Engineer: The target is Peptidase E from Flavobacterium, possibly a single domain of it: MSKRLLMGCLGLWLLTSGFSAHKFYVAIFQVDHNASKKRMEITARVFADDLNSALDKKYKTRHHLATDQETEADIADMKKYFAAHLRLTIGGQPKTLQFKSKALDGNVYVCYFSIPDVSKATPMEVENTVFTELFEDQQNMMHFQYNGTKQTLVLTGENSKGMLK

The starting binder is a nanobody, numbered sequentially along its chain: QVQLQESGGGSVQAGGSLKLSCAASGRTFSIMIMGWFRQAPGQDREFVATIFPGDVALYADSVKGRFTISRDNAKNTGYLQMNSLKPEDTAVYYCAAARNLLRPEPSYYDYWGQGTQVTVSS

This is the structural model for those sequences.
């Protein structure tokens, strides 16, 4: 009996057992306009393992976010990833996300960004393609708060853009 | 300090329907992730459905198309409409809630109800 046959049977059994576990393909984004400070405040809540997987795929190296092996290079790639996949245009002007801080809440990686010098939040165009290259079923739940208004968009790979007026 | 109480369980013949309710007290239910799990005798708790803020719902493959999760934020109450019930749906059904983004494993939910029995006879 070959070792390859035993390992193959073991591997198939483990993969079959994994099919009963459901994985949520969700990320949550809070986008708040701070009128008094004239800025957008953005909080991204993503699964840490999804984030590392997305970075590994895009930048072709292993990343260790949310671990004691996390490096400045990992964070630099994370910033590039969000800049490419979360794009806001406010008053017709494409905006640059400024990374502020990060935190770990269980297995959720929480990233804080801002956009300075935003006196008026609308009109706003948003494009969110975070993790849509990894998961066909990815749902990016975006909660906006501006001018006393709350609005939710669910953006996906097939519908990745929204407009707020 | 959220307390959850399930109701609406009972016995039904295969092909029948039941609607479970989950009444919440304490914090506002609308800002929480709410889910339903079930446990058959001798089995681990199994994910059934989850509803997120903004009313986005996800389902276990075994219940898709038959079960619908919903909530009424004004009443702080969640629901599970169960249609086309099968004997393998027989279990104690638990309501659960969480504040954070999560996986469908029970360990990610912070608050749990006491459970309500659902029995589906052939």
């Amino acid at each position: 009996m070959s070792k390859r046959l035993l390992m193959g049977c073991l591997g198939l059994w483990l993969l079959t057992s994994g099919f009963s576990a459901h994985k949520f393909y969700v990320a949550i984004f809070q986008v708040d306009h701070n009128a008094s400070k004239k800025r957008m405040e953005i909080t991204a809540r993503v699964f840490a393992d999804d984030l590392n997987s997305a970075l590994d795929k895009k930048y072709k190296t292993r990343h260790h976010l949310a671990t004691d092996q996390e490096t400045e290079a990992d964070i630099a790639d994370m910033k590039k990833y969000f800049a490419a996949h979360l794009r806001l245009t406010i008053g017709g002007q494409p905006k640059t996300l400024q990374f502020k801080s990060k935190a770990l809440d269980g297995n959720v990686y929480v990233c804080y960004f801002s956009i300075p010098d935003v006196s008026k939040a609308t009109p706003m165009e948003v494009e969110n393609t975070v993790f849509t290259e990894l998961f066909e079923d990815q749902q990016n739940m975006m909660h906006f708060q501006y001018n006393g208004t709350k609005q939710t968009l669910v953006l996906t790979g097939e519908n990745s853009k929204g407009m707020l007026k | 300090q959220v307390q959850l109480q399930e109701s609406g369980g009972g016995s039904v013949q295969a092909g029948g329907s039941l609607k479970l309710s989950c009444a919440a007290s304490g914090r506002t239910f609308s800002i929480m992730i709410m889910g339903w799990f079930r446990q058959a005798p001798g089995q681990d708790r199994e994910f059934v459905a989850t509803i997120f803020p903004g009313d986005v719902a996800l389902y276990a493959d075994s219940v898709k198309g038959r079960f619908t999760i919903s909530r009424d934020n004004a009443k702080n109450t969640g629901y599970l409409q169960m249609n086309s019930l099968k004997p393998e749906d027989t279990a104690v059904y638990y309501c659960a809630a969480a504040r954070n983004l999560l996986r469908p494993e029970p360990s990610y939910y912070d608050y749990w109800g006491q459970g309500t029995q659902v029995t589906v006879s052939s």

How does it sit?

Analyst: Every structure, gain and loss here is a computed estimate, not a measurement. The binder's framework and CDR2 cover the target's H22 and F24, with CDR2 extending to M141 and V154. In CDR3, L101 lies against the target's V26, I28, V46, F47 and V108, while R103 forms salt bridges with its D49 and D50.

Engineer: Is the binder variant with Y59G, L101F and L102G worse than the start?

Analyst: Yes, it is predicted to be worse. The substitutions shrink Y59, which grazes the target's H22, enlarge L101 in its hydrophobic patch, and remove the leucine against the target's F24. No reliable pose emerges, so the cause is unclear.

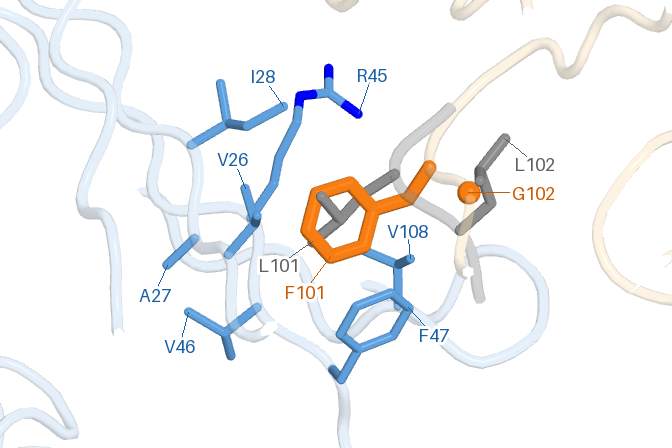
L101F and L102G near the target's V26, I28 and F47, with old side chains gray, new ones orange and target residues blue. In every panel, a dashed line is a polar contact in that particular model; some don't hold up in repeat predictions, and the text doesn't count them.

Engineer: Judge V56F, L58F and R103K together: does binding drop?

Analyst: Yes, predicted binding drops. Bulky rings replace the CDR2 side chains on the target's M141, V154 and F24. Lysine keeps R103's charge but offers fewer hydrogen bonds. Either change could matter, but the pose is too uncertain to tell.

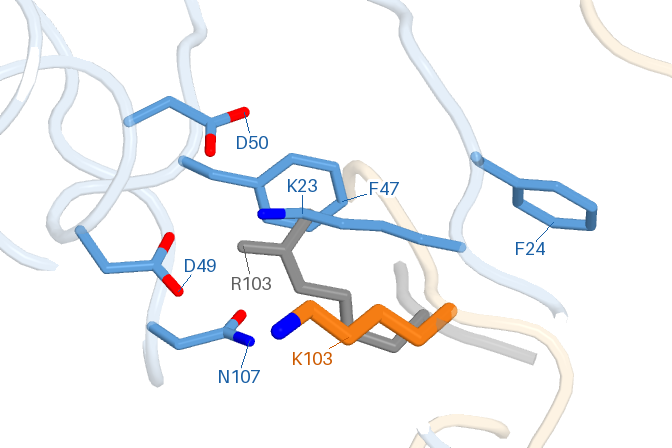
R103K with the target's F47, D49 and D50.

Engineer: Gain, loss or no change from P53K, L58E and R103Y?

Analyst: A predicted loss, with no dependable pose. Glutamate puts a charge where L58 meets the target's F24, tyrosine cannot form R103's salt bridges, and lysine replaces a proline near the target's M141 and H143. Their effects can't be separated.

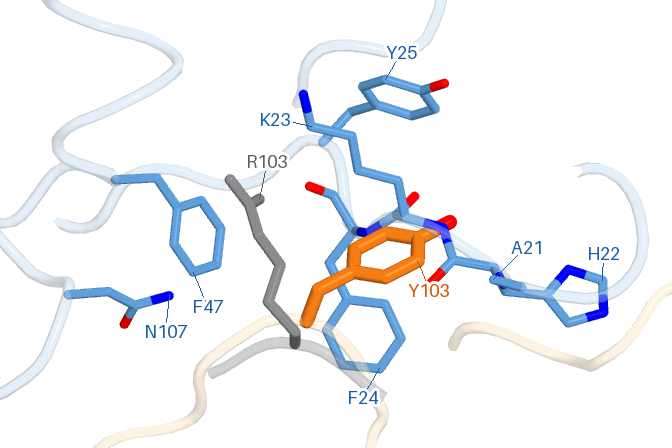
R103Y, laid onto the earlier pose, near the target's H22, F24 and F47.

Engineer: Is V56W with L101M and Y108T an upgrade?

Analyst: No, a modelled downgrade. V56 becomes much larger, L101 becomes more flexible, and Y108 loses the side chain that hydrogen-bonds to the target's N107. The variant's placement is unresolved, so the starting design stays.

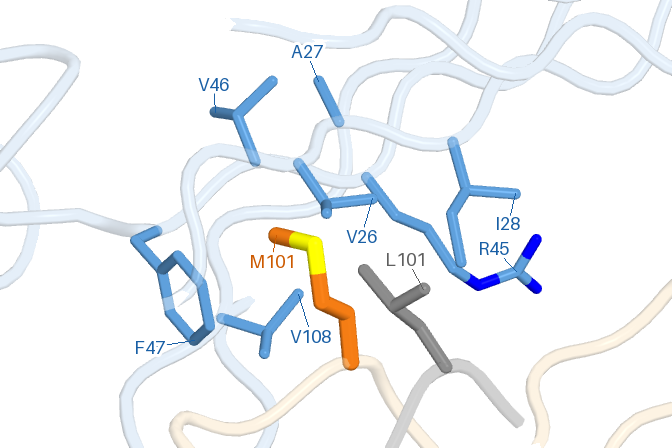
L101M among the target's V26, I28, F47 and V108.

Engineer: Is the variant with F29S and M32F, in CDR1, worse at binding?

Analyst: No, it is predicted to be better, and becomes the best design so far. Neither old residue has a stable target contact, nor does S29, but F32 reaches the target's I28 and R45. The binder's P53 also gains a backbone hydrogen bond to the target's H143, while D61 loses one to the target's H22. The ring plausibly extends the hydrophobic interface, though it isn't tested alone.

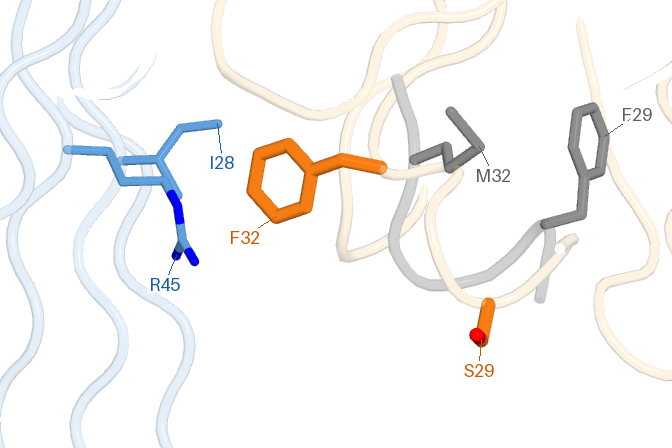
M32F and F29S, with the old binder laid onto the new pose, and the target's I28 and R45.

Engineer: Does binding drop with F32I, G54V and L101I?

Analyst: Yes, it drops steeply in the prediction, and no trustworthy pose remains. The new ring at 32 goes, G54 gains bulk beside the target's H143 and T152, and isoleucine moves L101's branch nearer the backbone. Any of these could spoil the fit.

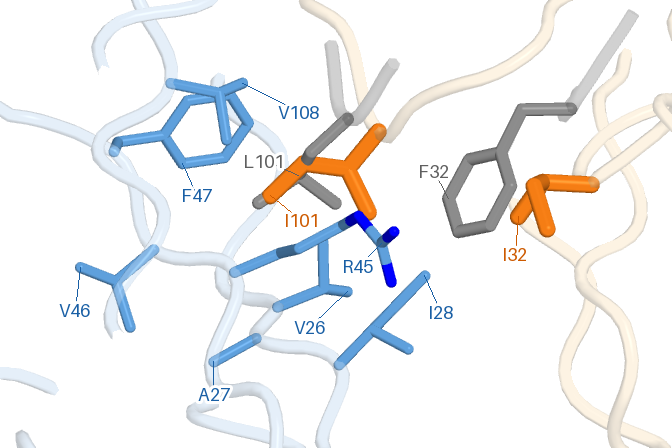
L101I and F32I with the target's I28, R45 and F47.

Engineer: Gain, loss or no change from L58V alone?

Analyst: A predicted gain, so it carries forward. This CDR2 residue rests on the target's F24 both before and after, so the contacts don't explain it. A shorter, less flexible side chain may simply fit more easily.

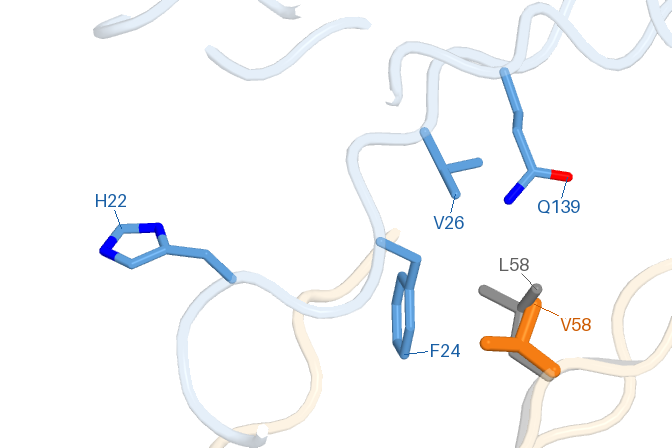
L58V beside the target's F24.

Engineer: Is L101F with L102K and R103T an upgrade?

Analyst: No, a large predicted downgrade. These CDR3 residues supply the packing around the target's I28, a contact with its F24, and the salt bridges to its D49 and D50. Changing them all leaves no credible pose to inspect.

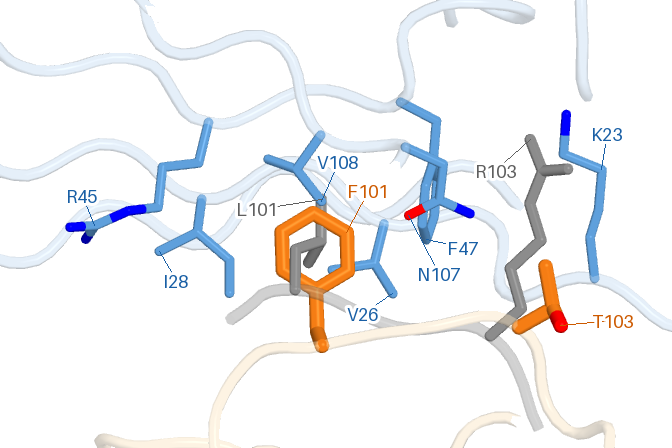
L101F and R103T near the target's I28, F47 and V108.

Engineer: Is the L102G and E105S variant worse than the best design so far?

Analyst: Yes, it is computed to be worse. Position 105 has no lasting target contact either way, while G102 only brushes the target's F24 and F47. Lost packing on F24 and a floppier loop are plausible causes.

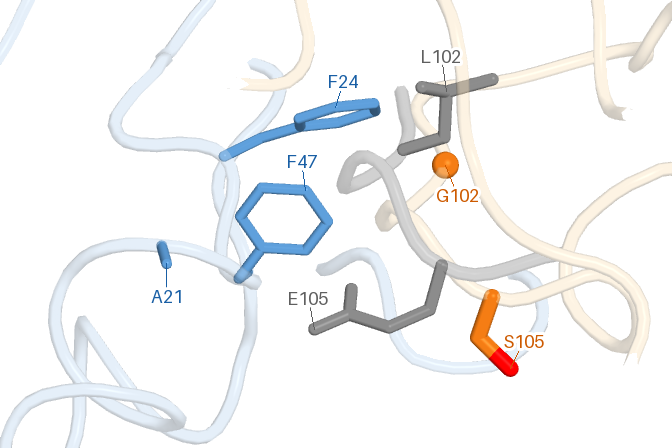
L102G and E105S with the target's F24 and F47.

Engineer: Judge R99Y, L101M and Y108W: does binding drop?

Analyst: Yes, the predicted drop is large. In the best design so far, R99 has no consistent target contact and Y108 just skims the target's F47 and N107. That makes L101M a suspect, but with the pose uncertain, the added rings could also be responsible.

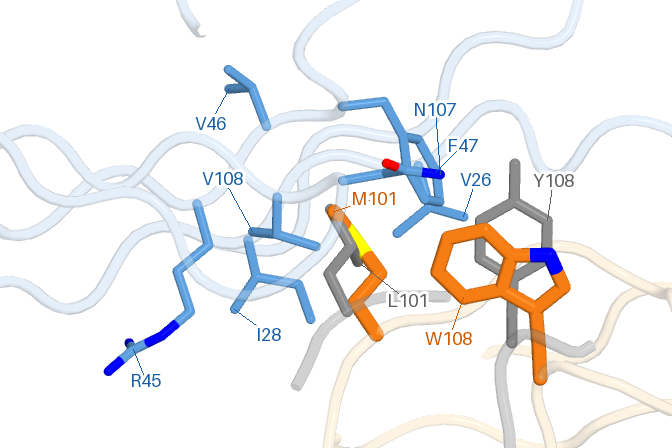
L101M and Y108W near the target's I28, F47 and N107.

Engineer: Gain, loss or no change from L101F by itself?

Analyst: A large predicted loss. The ring keeps most of leucine's partners but misses the target's V26. The binder's L102 also comes off the target's F24, and F32 off its R45. I infer that the ring fits poorly and displaces its neighbours: being hydrophobic isn't enough.

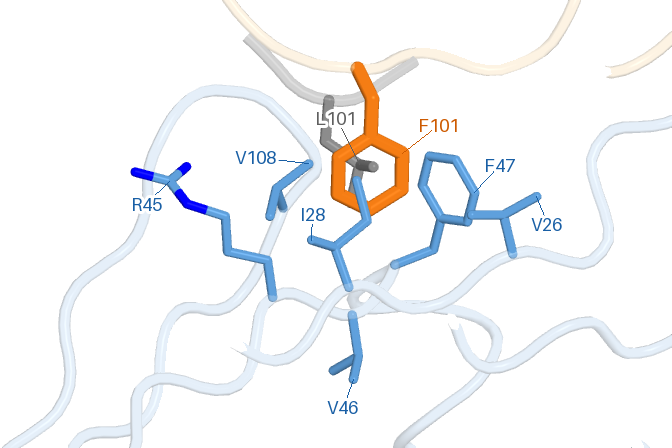
L101F, with the old binder laid onto the new pose, among the target's V26, I28 and F47.

Engineer: Is I33V with L102P and P104G an upgrade?

Analyst: Yes, a predicted upgrade, and all three carry forward. Position 33 makes no stable target contact, P102 keeps the packing on the target's F24, and G104 largely withdraws from it. R103 gains a hydrogen bond to the target's H22, and the binder's F47 meets the target's K23, although L101 loses the target's V46 and V108. Relocating the proline may reshape CDR3 favorably, but no substitution is isolated.

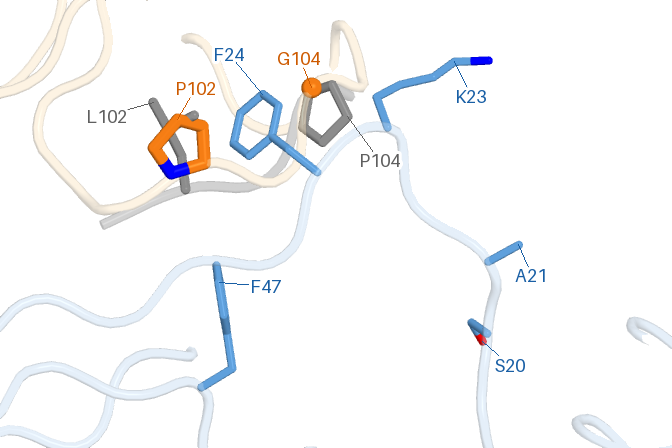
L102P and P104G beside the target's K23, F24 and F47.

Engineer: Is the variant with V58K and G104P worse at binding?

Analyst: Yes, it is expected to be worse. K58 stays on the target's F24 and hydrogen-bonds to its Q139, while P104 packs against its H22, K23 and F24. However, the binder's N100 loses its bond to the target's D105 backbone, and R103 sits close to the target's like-charged K23. Those costs may outweigh the new contacts.

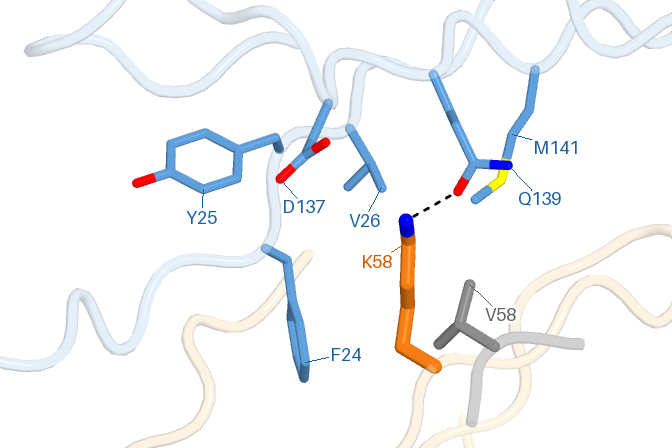
V58K near the target's F24 and Q139.

Engineer: Does binding drop with F52M?

Analyst: Yes, sharply in the prediction. In CDR2, F52 spans the target's F24, V26, I28 and M141, and methionine no longer reaches I28. The binder's R103 also loses the target's H22. A broad, rigid ring probably supports this interface better than a flexible chain.

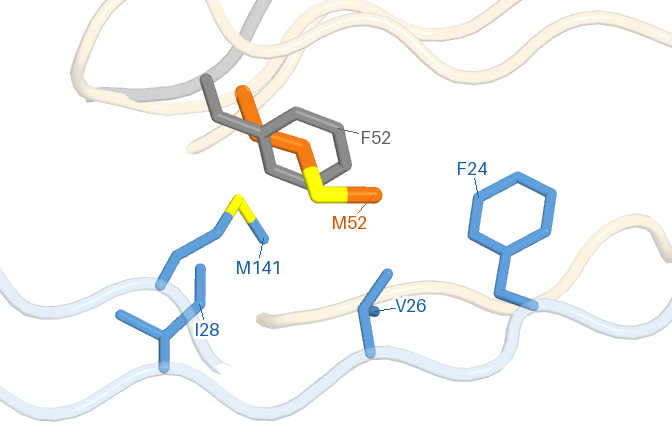
F52M with the target's F24, V26, I28 and M141.

Engineer: Gain, loss or no change from N100Q and R103S?

Analyst: A large modelled loss. The longer Q100 touches the target's D105 but loses the hydrogen bond to its backbone. Serine gives up R103's salt bridges with the target's D49 and D50 and its bonds to H22 and K23. Stripping that network is a likely cause, though both substitutions may contribute.

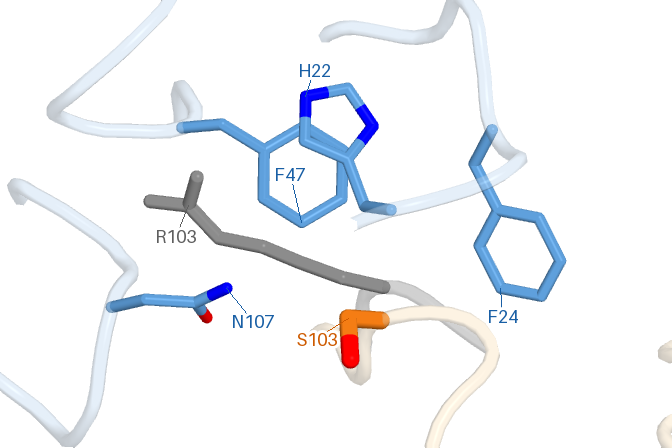
R103S, with the old binder laid onto the new pose, near the target's H22, F24 and F47.

Engineer: Is G54A an upgrade?

Analyst: No, a large predicted downgrade. Glycine hardly touches the target's H143 and T152. Alanine gains packing on T152, but the binder's R103 loses the target's H22. Even a methyl group may shift the binder, or this CDR2 turn may need a backbone shape that only glycine readily adopts.

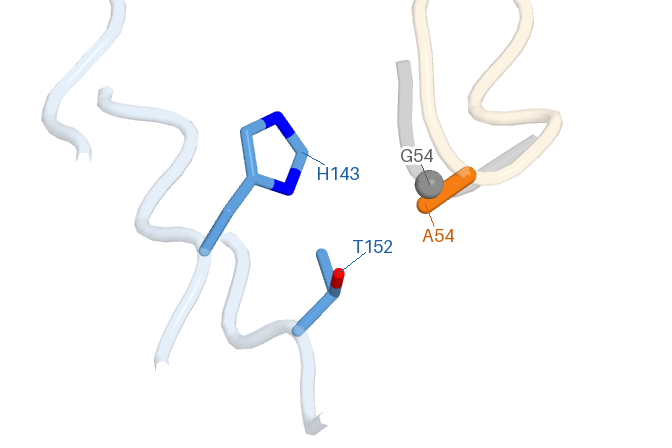
G54A beside the target's H143 and T152.

Engineer: Is the G54V variant worse than the best design so far?

Analyst: Yes, it is predicted to be far worse. Valine contacts the target's M141, H143 and T152, but the binder's P53 stops packing on H143, and R103 loses its backbone bond to the target's K23. As with alanine, extra local contact seems to disturb the wider fit.

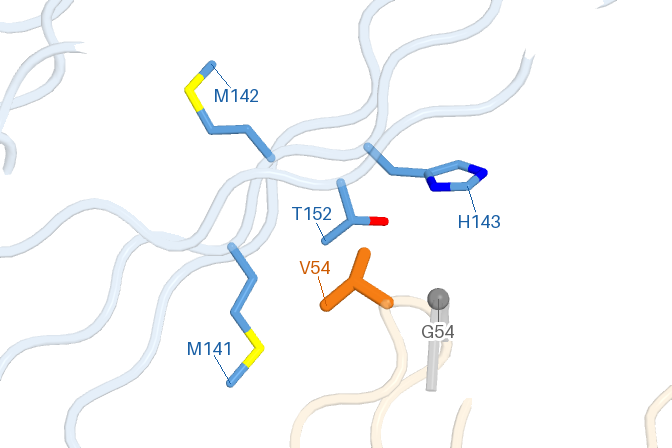
G54V with the target's M141, H143 and T152.

Engineer: Which design comes out best overall?

Analyst: The one with F29S, M32F, I33V, L58V, L102P and P104G. It is predicted to bind far better than the start, with a confidently modelled interface: QVQLQESGGGSVQAGGSLKLSCAASGRTSSIFVMGWFRQAPGQDREFVATIFPGDVAVYADSVKGRFTISRDNAKNTGYLQMNSLKPEDTAVYYCAAARNLPRGEPSYYDYWGQGTQVTVSS

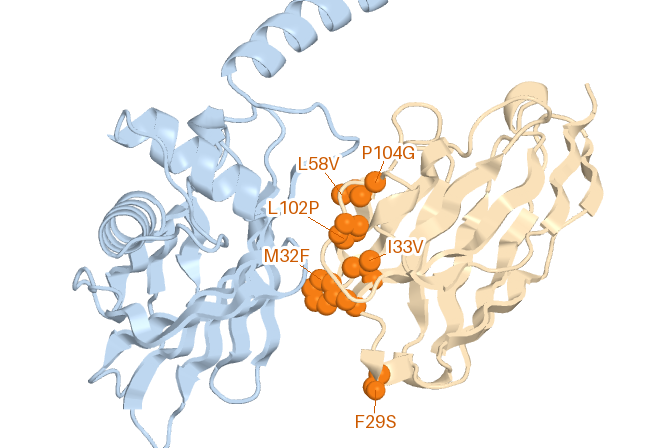
The final complex, with the target pale blue, the binder pale orange and side chains that differ from the start as orange spheres.

Engineer: What does this target want from a binder?

Analyst: The predictions favor well-fitted hydrophobic cover of the target's F24, V26, I28, F47 and M141. On the binder, that means an aromatic ring at 52, leucine at 101 and compact valine at 58, supported by F32, F47, V56 and P102. They also favor keeping R103, which reaches the target's H22 and acidic D49 and D50, and N100, which bonds to its D105 backbone, although neither is changed alone. Proline at 102 with glycine at 104 is favored as part of a combination.

They disfavor replacing G54 with even a small side chain, putting phenylalanine at 101, or trading F52 for methionine. Added contacts seem to help only when the rest of the interface keeps its fit.